Engineer: A lone cysteine sits in a proline-flanked loop of our target, a bacterial MIP18 family-like domain-containing protein. The binder is a 93-residue miniprotein.

Target: MPPARPKKEEIEMTTTLITKEQIMDALKPIQDPELSIGIVDLGLIYDAKFDESTKKIIVEMTLTSPGCPVGPQLMAAVHTKAAGIPGVSDAEVKLVWTPKWDPKIMASEEAKDQLGIF

Starting binder: SLKERLRKALRVMRGKVKIGEQMKGDPFRPKSIISLIRSILKYMLQVYGEESKEIRKALKELIKDIEKVKPDEGYAEALMRILDRLERAIEAQ

Predicted structure:
């Protein structure tokens, strides 16, 4: 007897319901070009949500400093990845400064190791 | 320098508009590209606007104008006109 078809339901959930985790996974390849560390691992993505009714993603992100010279590059990269998720009609990238970025609290353990934070 | 940082942001925005033009078969991209350019202009105003009165004034005007850009067949040309105006303001620095 063939096994049940759980994969079809799983695929439909992936394509029709976009979770914060799925958005974060799409953003993982994006690196800060000065640090060569992923922006998700750095803790620069404060929130990511999908509005089912509008099919729009809103990403709230920050930068390592207010004068970060690569801000436009990072915003554009985040926009590209979020808007490229299947089923997404639009993406908005909001730059926020609160809370202030603190890598001791916000960065992953791998990113802290790369930054030399103990 | 301010001028080079402004040029870098301009190049990012021009690149996104050009890529959007090349993907004419994707009806969702005009709205998304307009939104991104608006967000980058607002970022530039916030970060660079206190460094030059001329750039601050130009960015404020361009942010008002981008709100009028519609996601129709002419959107890329309208965005390029906005970016051309920004370039002129940058090069006058």
């Amino acid at each position: 007897m063939p096994p049940a078809r759980p994969k079809k339901e799983e695929i439909e959930m992936t394509t029709t319901l976009i979770t914060k985790e799925q958005i974060m996974d799409a953003l993982k390849p994006i690196q800060d070009p000065e640090l060569s560390i992923g922006i998700v691992d750095l803790g620069l993505i404060y929130d990511a949500k999908f509005d089912e009714s509008t099919k729009k993603i809103i990403v709230e992100m920050t930068l390592t400093s207010p004068g970060c010279p690569v801000g436009p590059q990072l915003m554009a990269a985040v926009h590209t990845k979020a808007a490229g998720i299947p089923g997404v009609s639009d993406a908005e990238v909001k730059l926020v400064w609160t809370p202030k970025w603190d890598p001791k609290i916000m960065a992953s353990e791998e990113a802290k190791d790369q930054l030399g934070i103990f | 320098s301010l001028k080079e940082r402004l040029r870098k942001a301009l190049r990012v925005m021009r690149g996104k508009v050009k890529i959007g033009e090349q993907m004419k078969g994707d009806p969702f991209r005009p709205k998304s590209i307009i939104s991104l350019i608006r967000s980058i202009l607002k970022y530039m105003l916030q970060v660079y606007g206190e460094e030059s009165k001329e750039i601050r004034k130009a960015l404020k005007e361009l942010i008002k104008d981008i709100e009028k850009v519609k996601p129709d067949e002419g959107y890329a040309e309208a965005l390029m006109r906005i970016l051309d105006r920004l370039e002129r303001a940058i090069e006058a620095q």

How do they meet?

Analyst: The binder's first two helices lie against the target helix that follows that cysteine, C68. Binder A9, V12 and I40 gather around target P72, while binder Y43 reaches the C68 backbone. All structures and outcomes here are model predictions, and experiments could tell a different story.

Engineer: What does V47F do, in the binder's second helix?

Analyst: It is predicted to bind much more tightly. Valine only grazes target P66, whereas phenylalanine rests against P66, G67 and W97, so the ring probably covers a nonpolar patch that valine is too short to reach. Elsewhere, binder R5 meets target P69 and binder R29 gains a hydrogen bond to the target's S89 backbone. This mutant becomes the baseline.

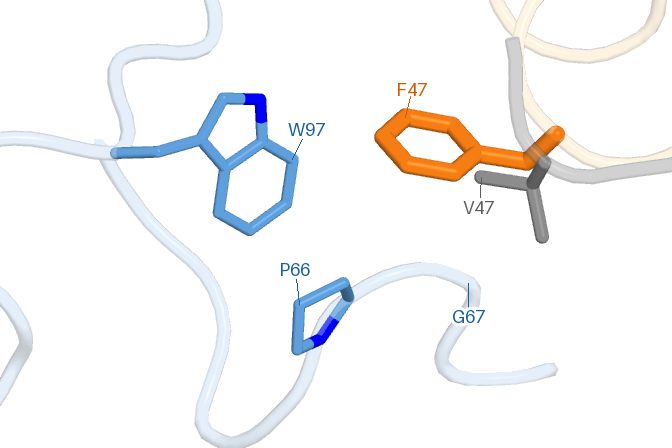
V47F beside target P66, G67 and W97, with the old side chain gray, the new one orange and target residues blue. The close-ups each come from a single predicted structure, whose polar contacts are dashed; a bond that most other predictions lack is treated as absent in the text.

Engineer: And F28I, in the loop before that helix?

Analyst: Predicted binding is about the same. Isoleucine finds target A83 where phenylalanine has no steady partner, but binder P27 leaves T80 and A83, and binder R29 loses its bond to the V88 backbone. The gain and losses may cancel, and the baseline stays.

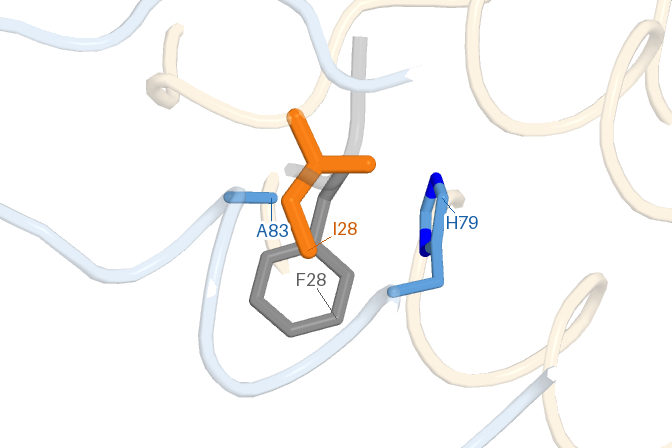
F28I near target H79 and A83, with the old binder laid onto the new pose.

Engineer: What about K16Y+P27L+Y43F+Y48F?

Analyst: That set is predicted to impair binding severely, and the mutant's placement is too uncertain to read new contacts. In the baseline, binder K16 hydrogen-bonds to target T80, P27 lies against T80, A83 and G84, and Y48 skims the cysteine loop. Y43 nestles among target L63, G67, P72, M75 and L95 and bonds to the C68 backbone. Phenylalanine lacks the hydroxyl for that bond, but no single swap can be blamed.

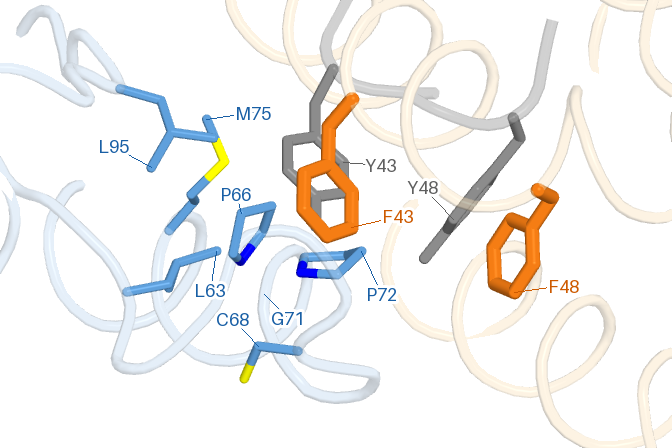
Y43F and Y48F with target L63, P66, C68, G71, P72, M75 and L95.

Engineer: How does P27E fare alone?

Analyst: It leaves predicted binding essentially unchanged and is not kept. Glutamate gives up the proline's contacts with target T80, A83 and G84, while binder K16 gains a hydrogen bond to H79 and binder I40 reaches M75. The proline's contacts appear replaceable.

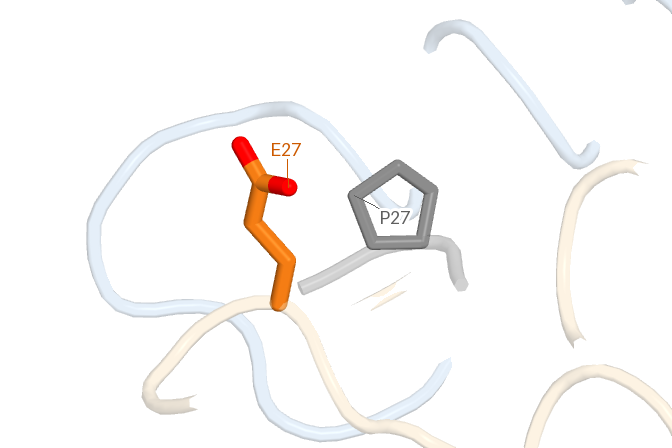
P27E with the old binder laid onto the new pose and no target residue close enough to draw.

Engineer: What happens with F47W?

Analyst: The mutant is predicted to bind more weakly, so F47 stays. Tryptophan touches the same target residues, P66, G67 and W97, and the contacts therefore don't explain the drop. Perhaps the larger double ring fits the patch less neatly.

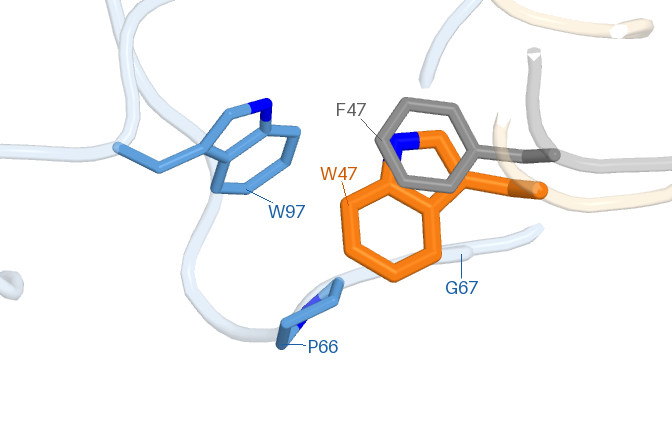
F47W against target P66, G67 and W97.

Engineer: And L36G, in the second helix?

Analyst: It is predicted to bind far more weakly. Leucine lies against target A76 and H79, and glycine has no side chain to replace it. Binder R29 also loses its bonds to the target backbone at V88 and S89. The likely cost is a gap in the interface, along with glycine's tendency to loosen helices.

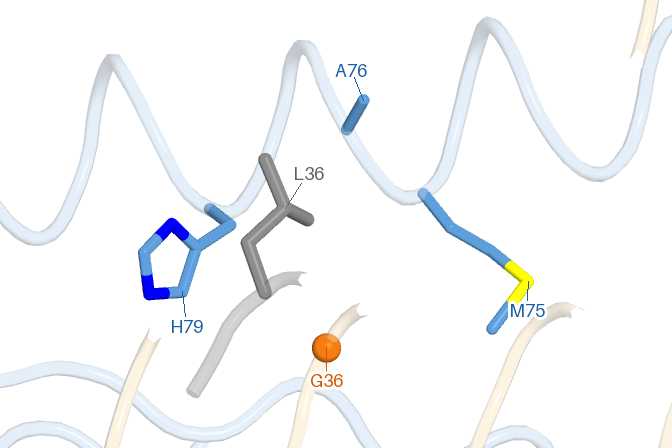
L36G facing target M75, A76 and H79.

Engineer: What does A9W do in the first helix?

Analyst: This swap is predicted to impair binding greatly. Tryptophan touches target P72 just as alanine does, but the distant binder P27 comes away from T80, A83 and G84. That suggests the bulky ring shifts how the whole binder sits.

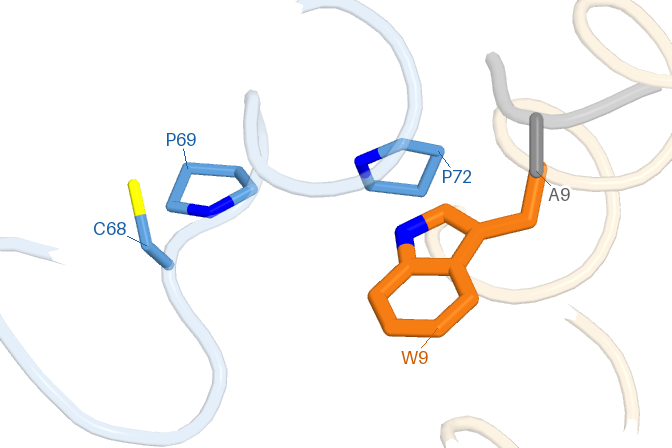
A9W near target C68, P69 and P72.

Engineer: And G74K, in the binder's fourth helix?

Analyst: Predicted binding hardly moves, so the baseline stands. Neither glycine nor lysine has a steady target contact, as expected for a position outside the interface. Binder R5 does slip off target P69, apparently at little cost.

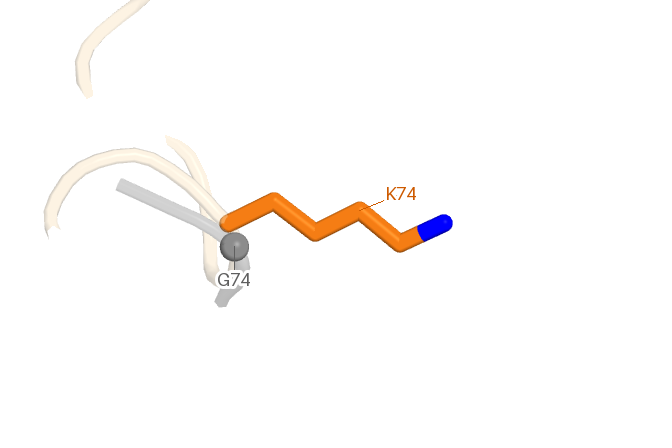
G74K, with no target residue close enough to draw.

Engineer: What about R29E, in the loop?

Analyst: Much weaker binding is predicted. Arginine lies along target S89 and hydrogen-bonds to the backbone of V88 and S89, while glutamate holds nothing steadily. Binder R5 also leaves P69. Arginine's side chain can donate hydrogen bonds to backbone carbonyls and glutamate's cannot, and the negative charge may also sit poorly near target D90.

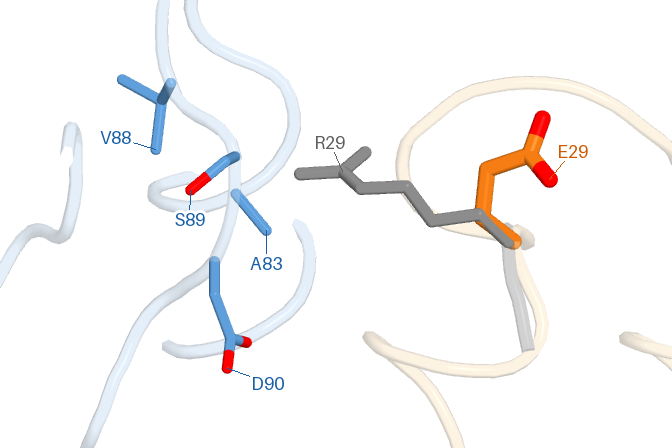
R29E beside target A83, V88, S89 and D90.

Engineer: How does V12I do, in the first helix?

Analyst: It is predicted to bind far more weakly, though it adds only one carbon. Both side chains rest on target Q73 in these poses, so the local contact doesn't explain it. Binder P27 loses T80 and A83, which hints that even a little extra bulk displaces the binder.

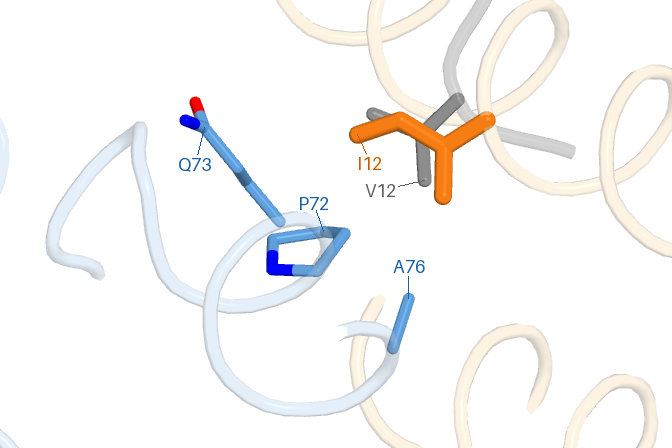
V12I near target P72, Q73 and A76.

Engineer: And A9L?

Analyst: Leucine is predicted to impair binding sharply. It keeps alanine's contact with target P72, but binder R5 loses P69, V12 loses Q73 and P27 loses T80. As with tryptophan, a larger side chain seems to prop the two surfaces apart.

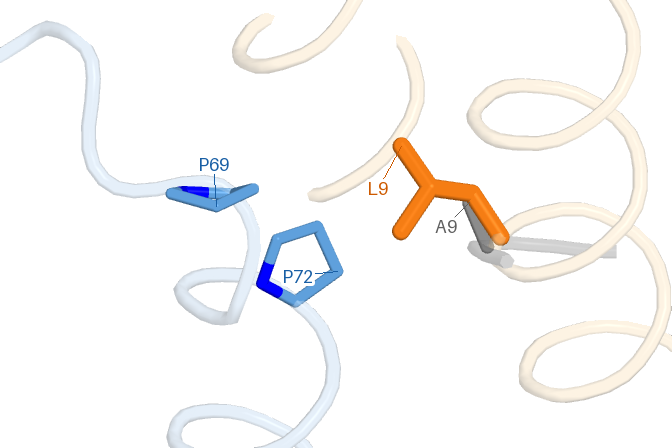
A9L beside target P69 and P72.

Engineer: What comes of S32N+I40R+Y43K+Q46K, all in the second helix?

Analyst: The mutant is predicted to bind much more weakly, with no trustworthy pose. In the baseline, binder S32 hydrogen-bonds to target H79, I40 covers P72, Y43 fills its largely nonpolar pocket and Q46 brushes W97. Burying positive charges at 40 and 43 is a plausible problem, though these swaps can't be separated.

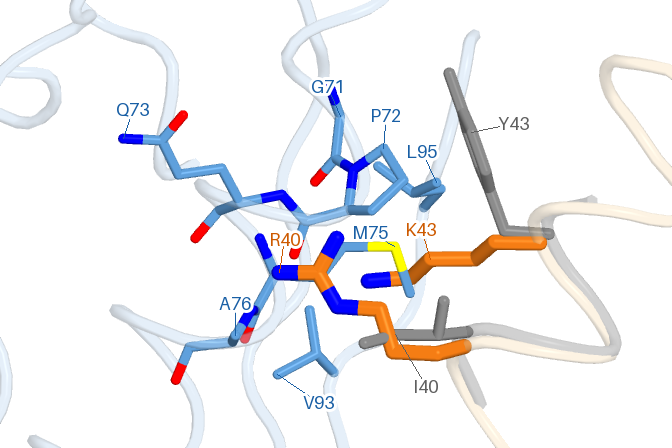
Y43K and I40R laid onto the earlier design's pose, near target G71, P72, Q73, M75, A76, V93 and L95.

Engineer: What about A9R?

Analyst: Arginine is predicted to impair binding heavily. Alanine sits against target P72, but the mutant cannot be placed reliably, so its contacts are unknown. With aromatic, aliphatic and charged replacements all faring badly, size is the likeliest shared cause.

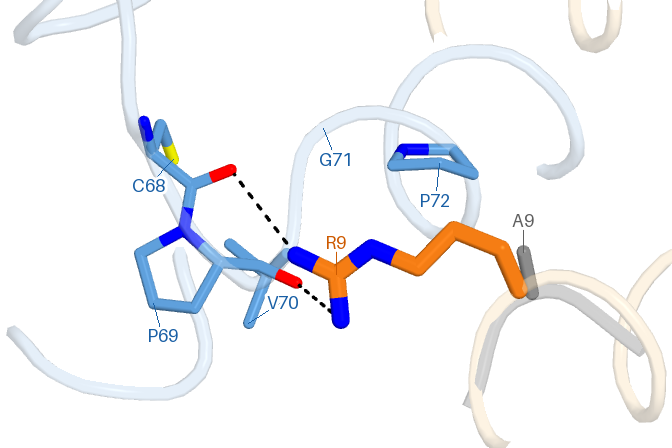
A9R near target C68, P69, V70, G71 and P72.

Engineer: And V12Y?

Analyst: It is predicted to bind far more weakly. Tyrosine keeps valine's contact with target Q73 and adds a hydrogen bond to it, yet binder P27 leaves T80, A83 and G84. This resembles V12I, and suggests that a new bond cannot make up for crowding here.

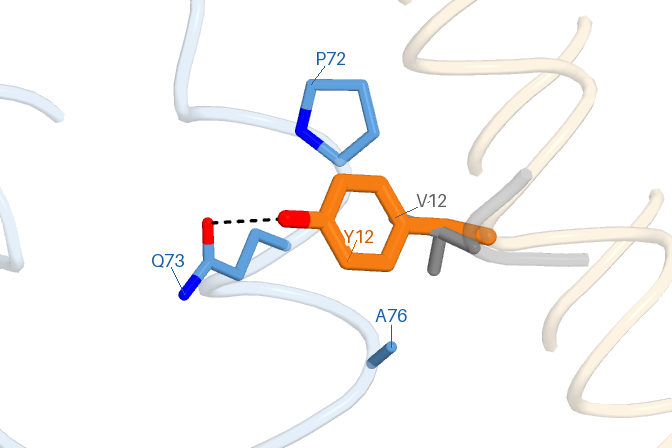
V12Y with target P72, Q73 and A76.

Engineer: How about R5M+S35L+Y43F+F47Y?

Analyst: Together they are predicted to impair binding greatly. Binder M5 keeps the contact with target P69, and Y47 keeps the phenylalanine's partners while adding a hydrogen bond to W97. However, L35 trades serine's bond to D90 for a faint touch on E92, and F43 stays in the pocket but loses M75 and the C68 bond. Binder S32 also loses its backbone bond to H79. The lost polar contacts may outweigh the gains, though no swap is isolated.

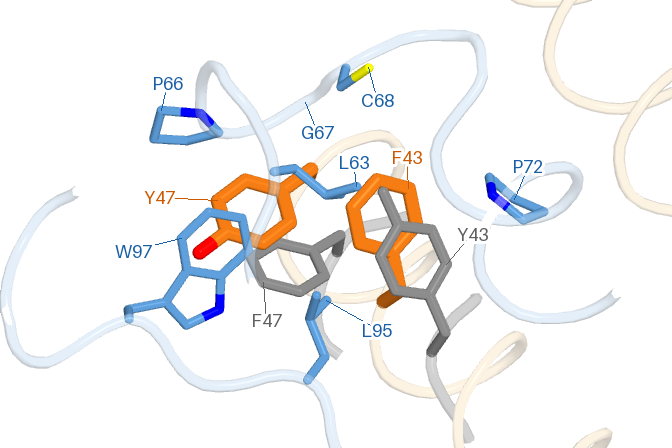
Y43F and F47Y among target L63, P66, G67, C68, P72, L95 and W97.

Engineer: What does K16Q+F28I+L36I+Q46E do?

Analyst: It is predicted to bind more tightly and becomes the baseline. Binder Q16 keeps lysine's contacts with target A76 and T80 and adds a hydrogen bond to H79, plausibly because an amide can both donate and accept. I36 touches M75, H79 and V93, where leucine touches A76 and H79. I28 gains A83, and E46 gives up a faint contact with W97. Binder S32 also gains a bond to the A91 backbone, while P27 and R29 shed some contacts. F28I alone changes little, and the credit belongs to the set.

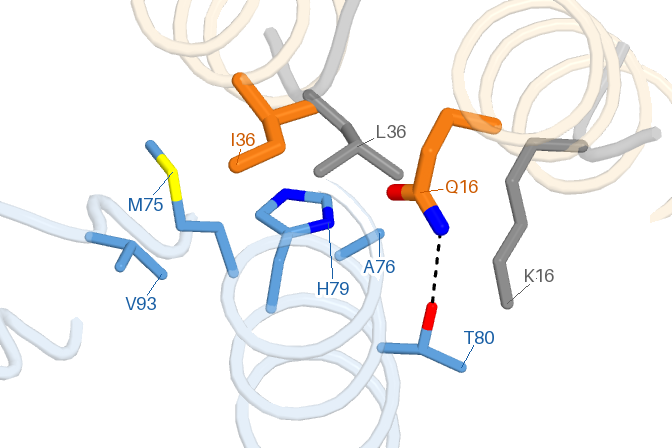
L36I and K16Q with target M75, A76, H79, T80 and V93.

Engineer: And K31R, near the start of the second helix?

Analyst: That swap is predicted to improve binding, and it is kept. Lysine and arginine both only brush target D90, and binder S32 loses a hydrogen bond to that residue, so the contacts don't explain the gain.

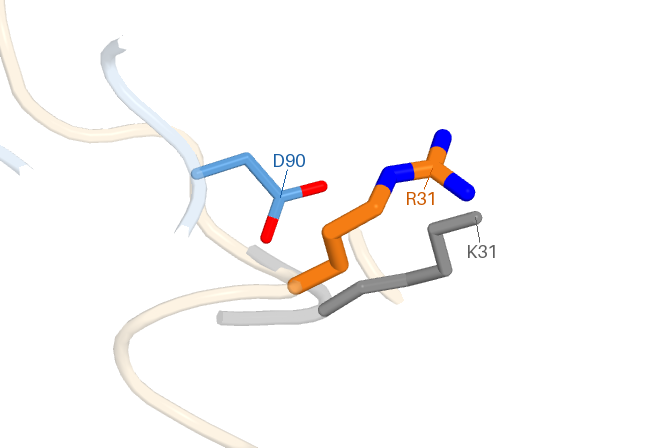
K31R beside target D90.

Engineer: Which design comes out best overall?

Analyst: The one carrying K16Q+F28I+K31R+L36I+Q46E+V47F. It has a confidently modelled interface and is predicted to bind much more tightly than the start.

Final binder: SLKERLRKALRVMRGQVKIGEQMKGDPIRPRSIISIIRSILKYMLEFYGEESKEIRKALKELIKDIEKVKPDEGYAEALMRILDRLERAIEAQ

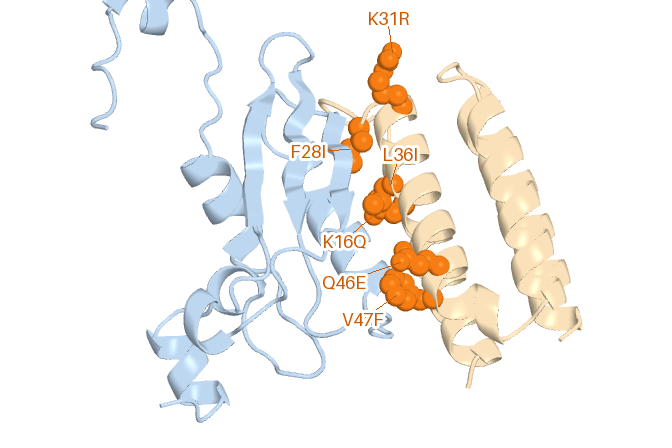
The whole final complex, target pale blue and binder pale orange, with side chains that differ from the start as orange spheres.

Engineer: So what does this target want from a binder?

Analyst: The predictions favor a nonpolar stripe along the binder's second helix. That means phenylalanine at 47 against target P66, G67 and W97, isoleucine at 40 over P72 and M75, and isoleucine or leucine at 36 beside H79. Tyrosine at 43 fills the pocket and bonds to the C68 backbone, although it is only ever swapped in groups.

Around that stripe, they favor polar partners: binder Q16 for target H79 and T80, S32 for H79 and the A91 backbone, R29 along S89, and arginine over lysine at 31. Binder positions 27, 28 and 74 tolerate the single swaps tried. They disfavor enlarging A9 or V12, where the first helix lies close to target P72 and Q73. Also avoid glycine at 36, glutamate at 29, tryptophan at 47 and, less certainly, charges at 40 and 43.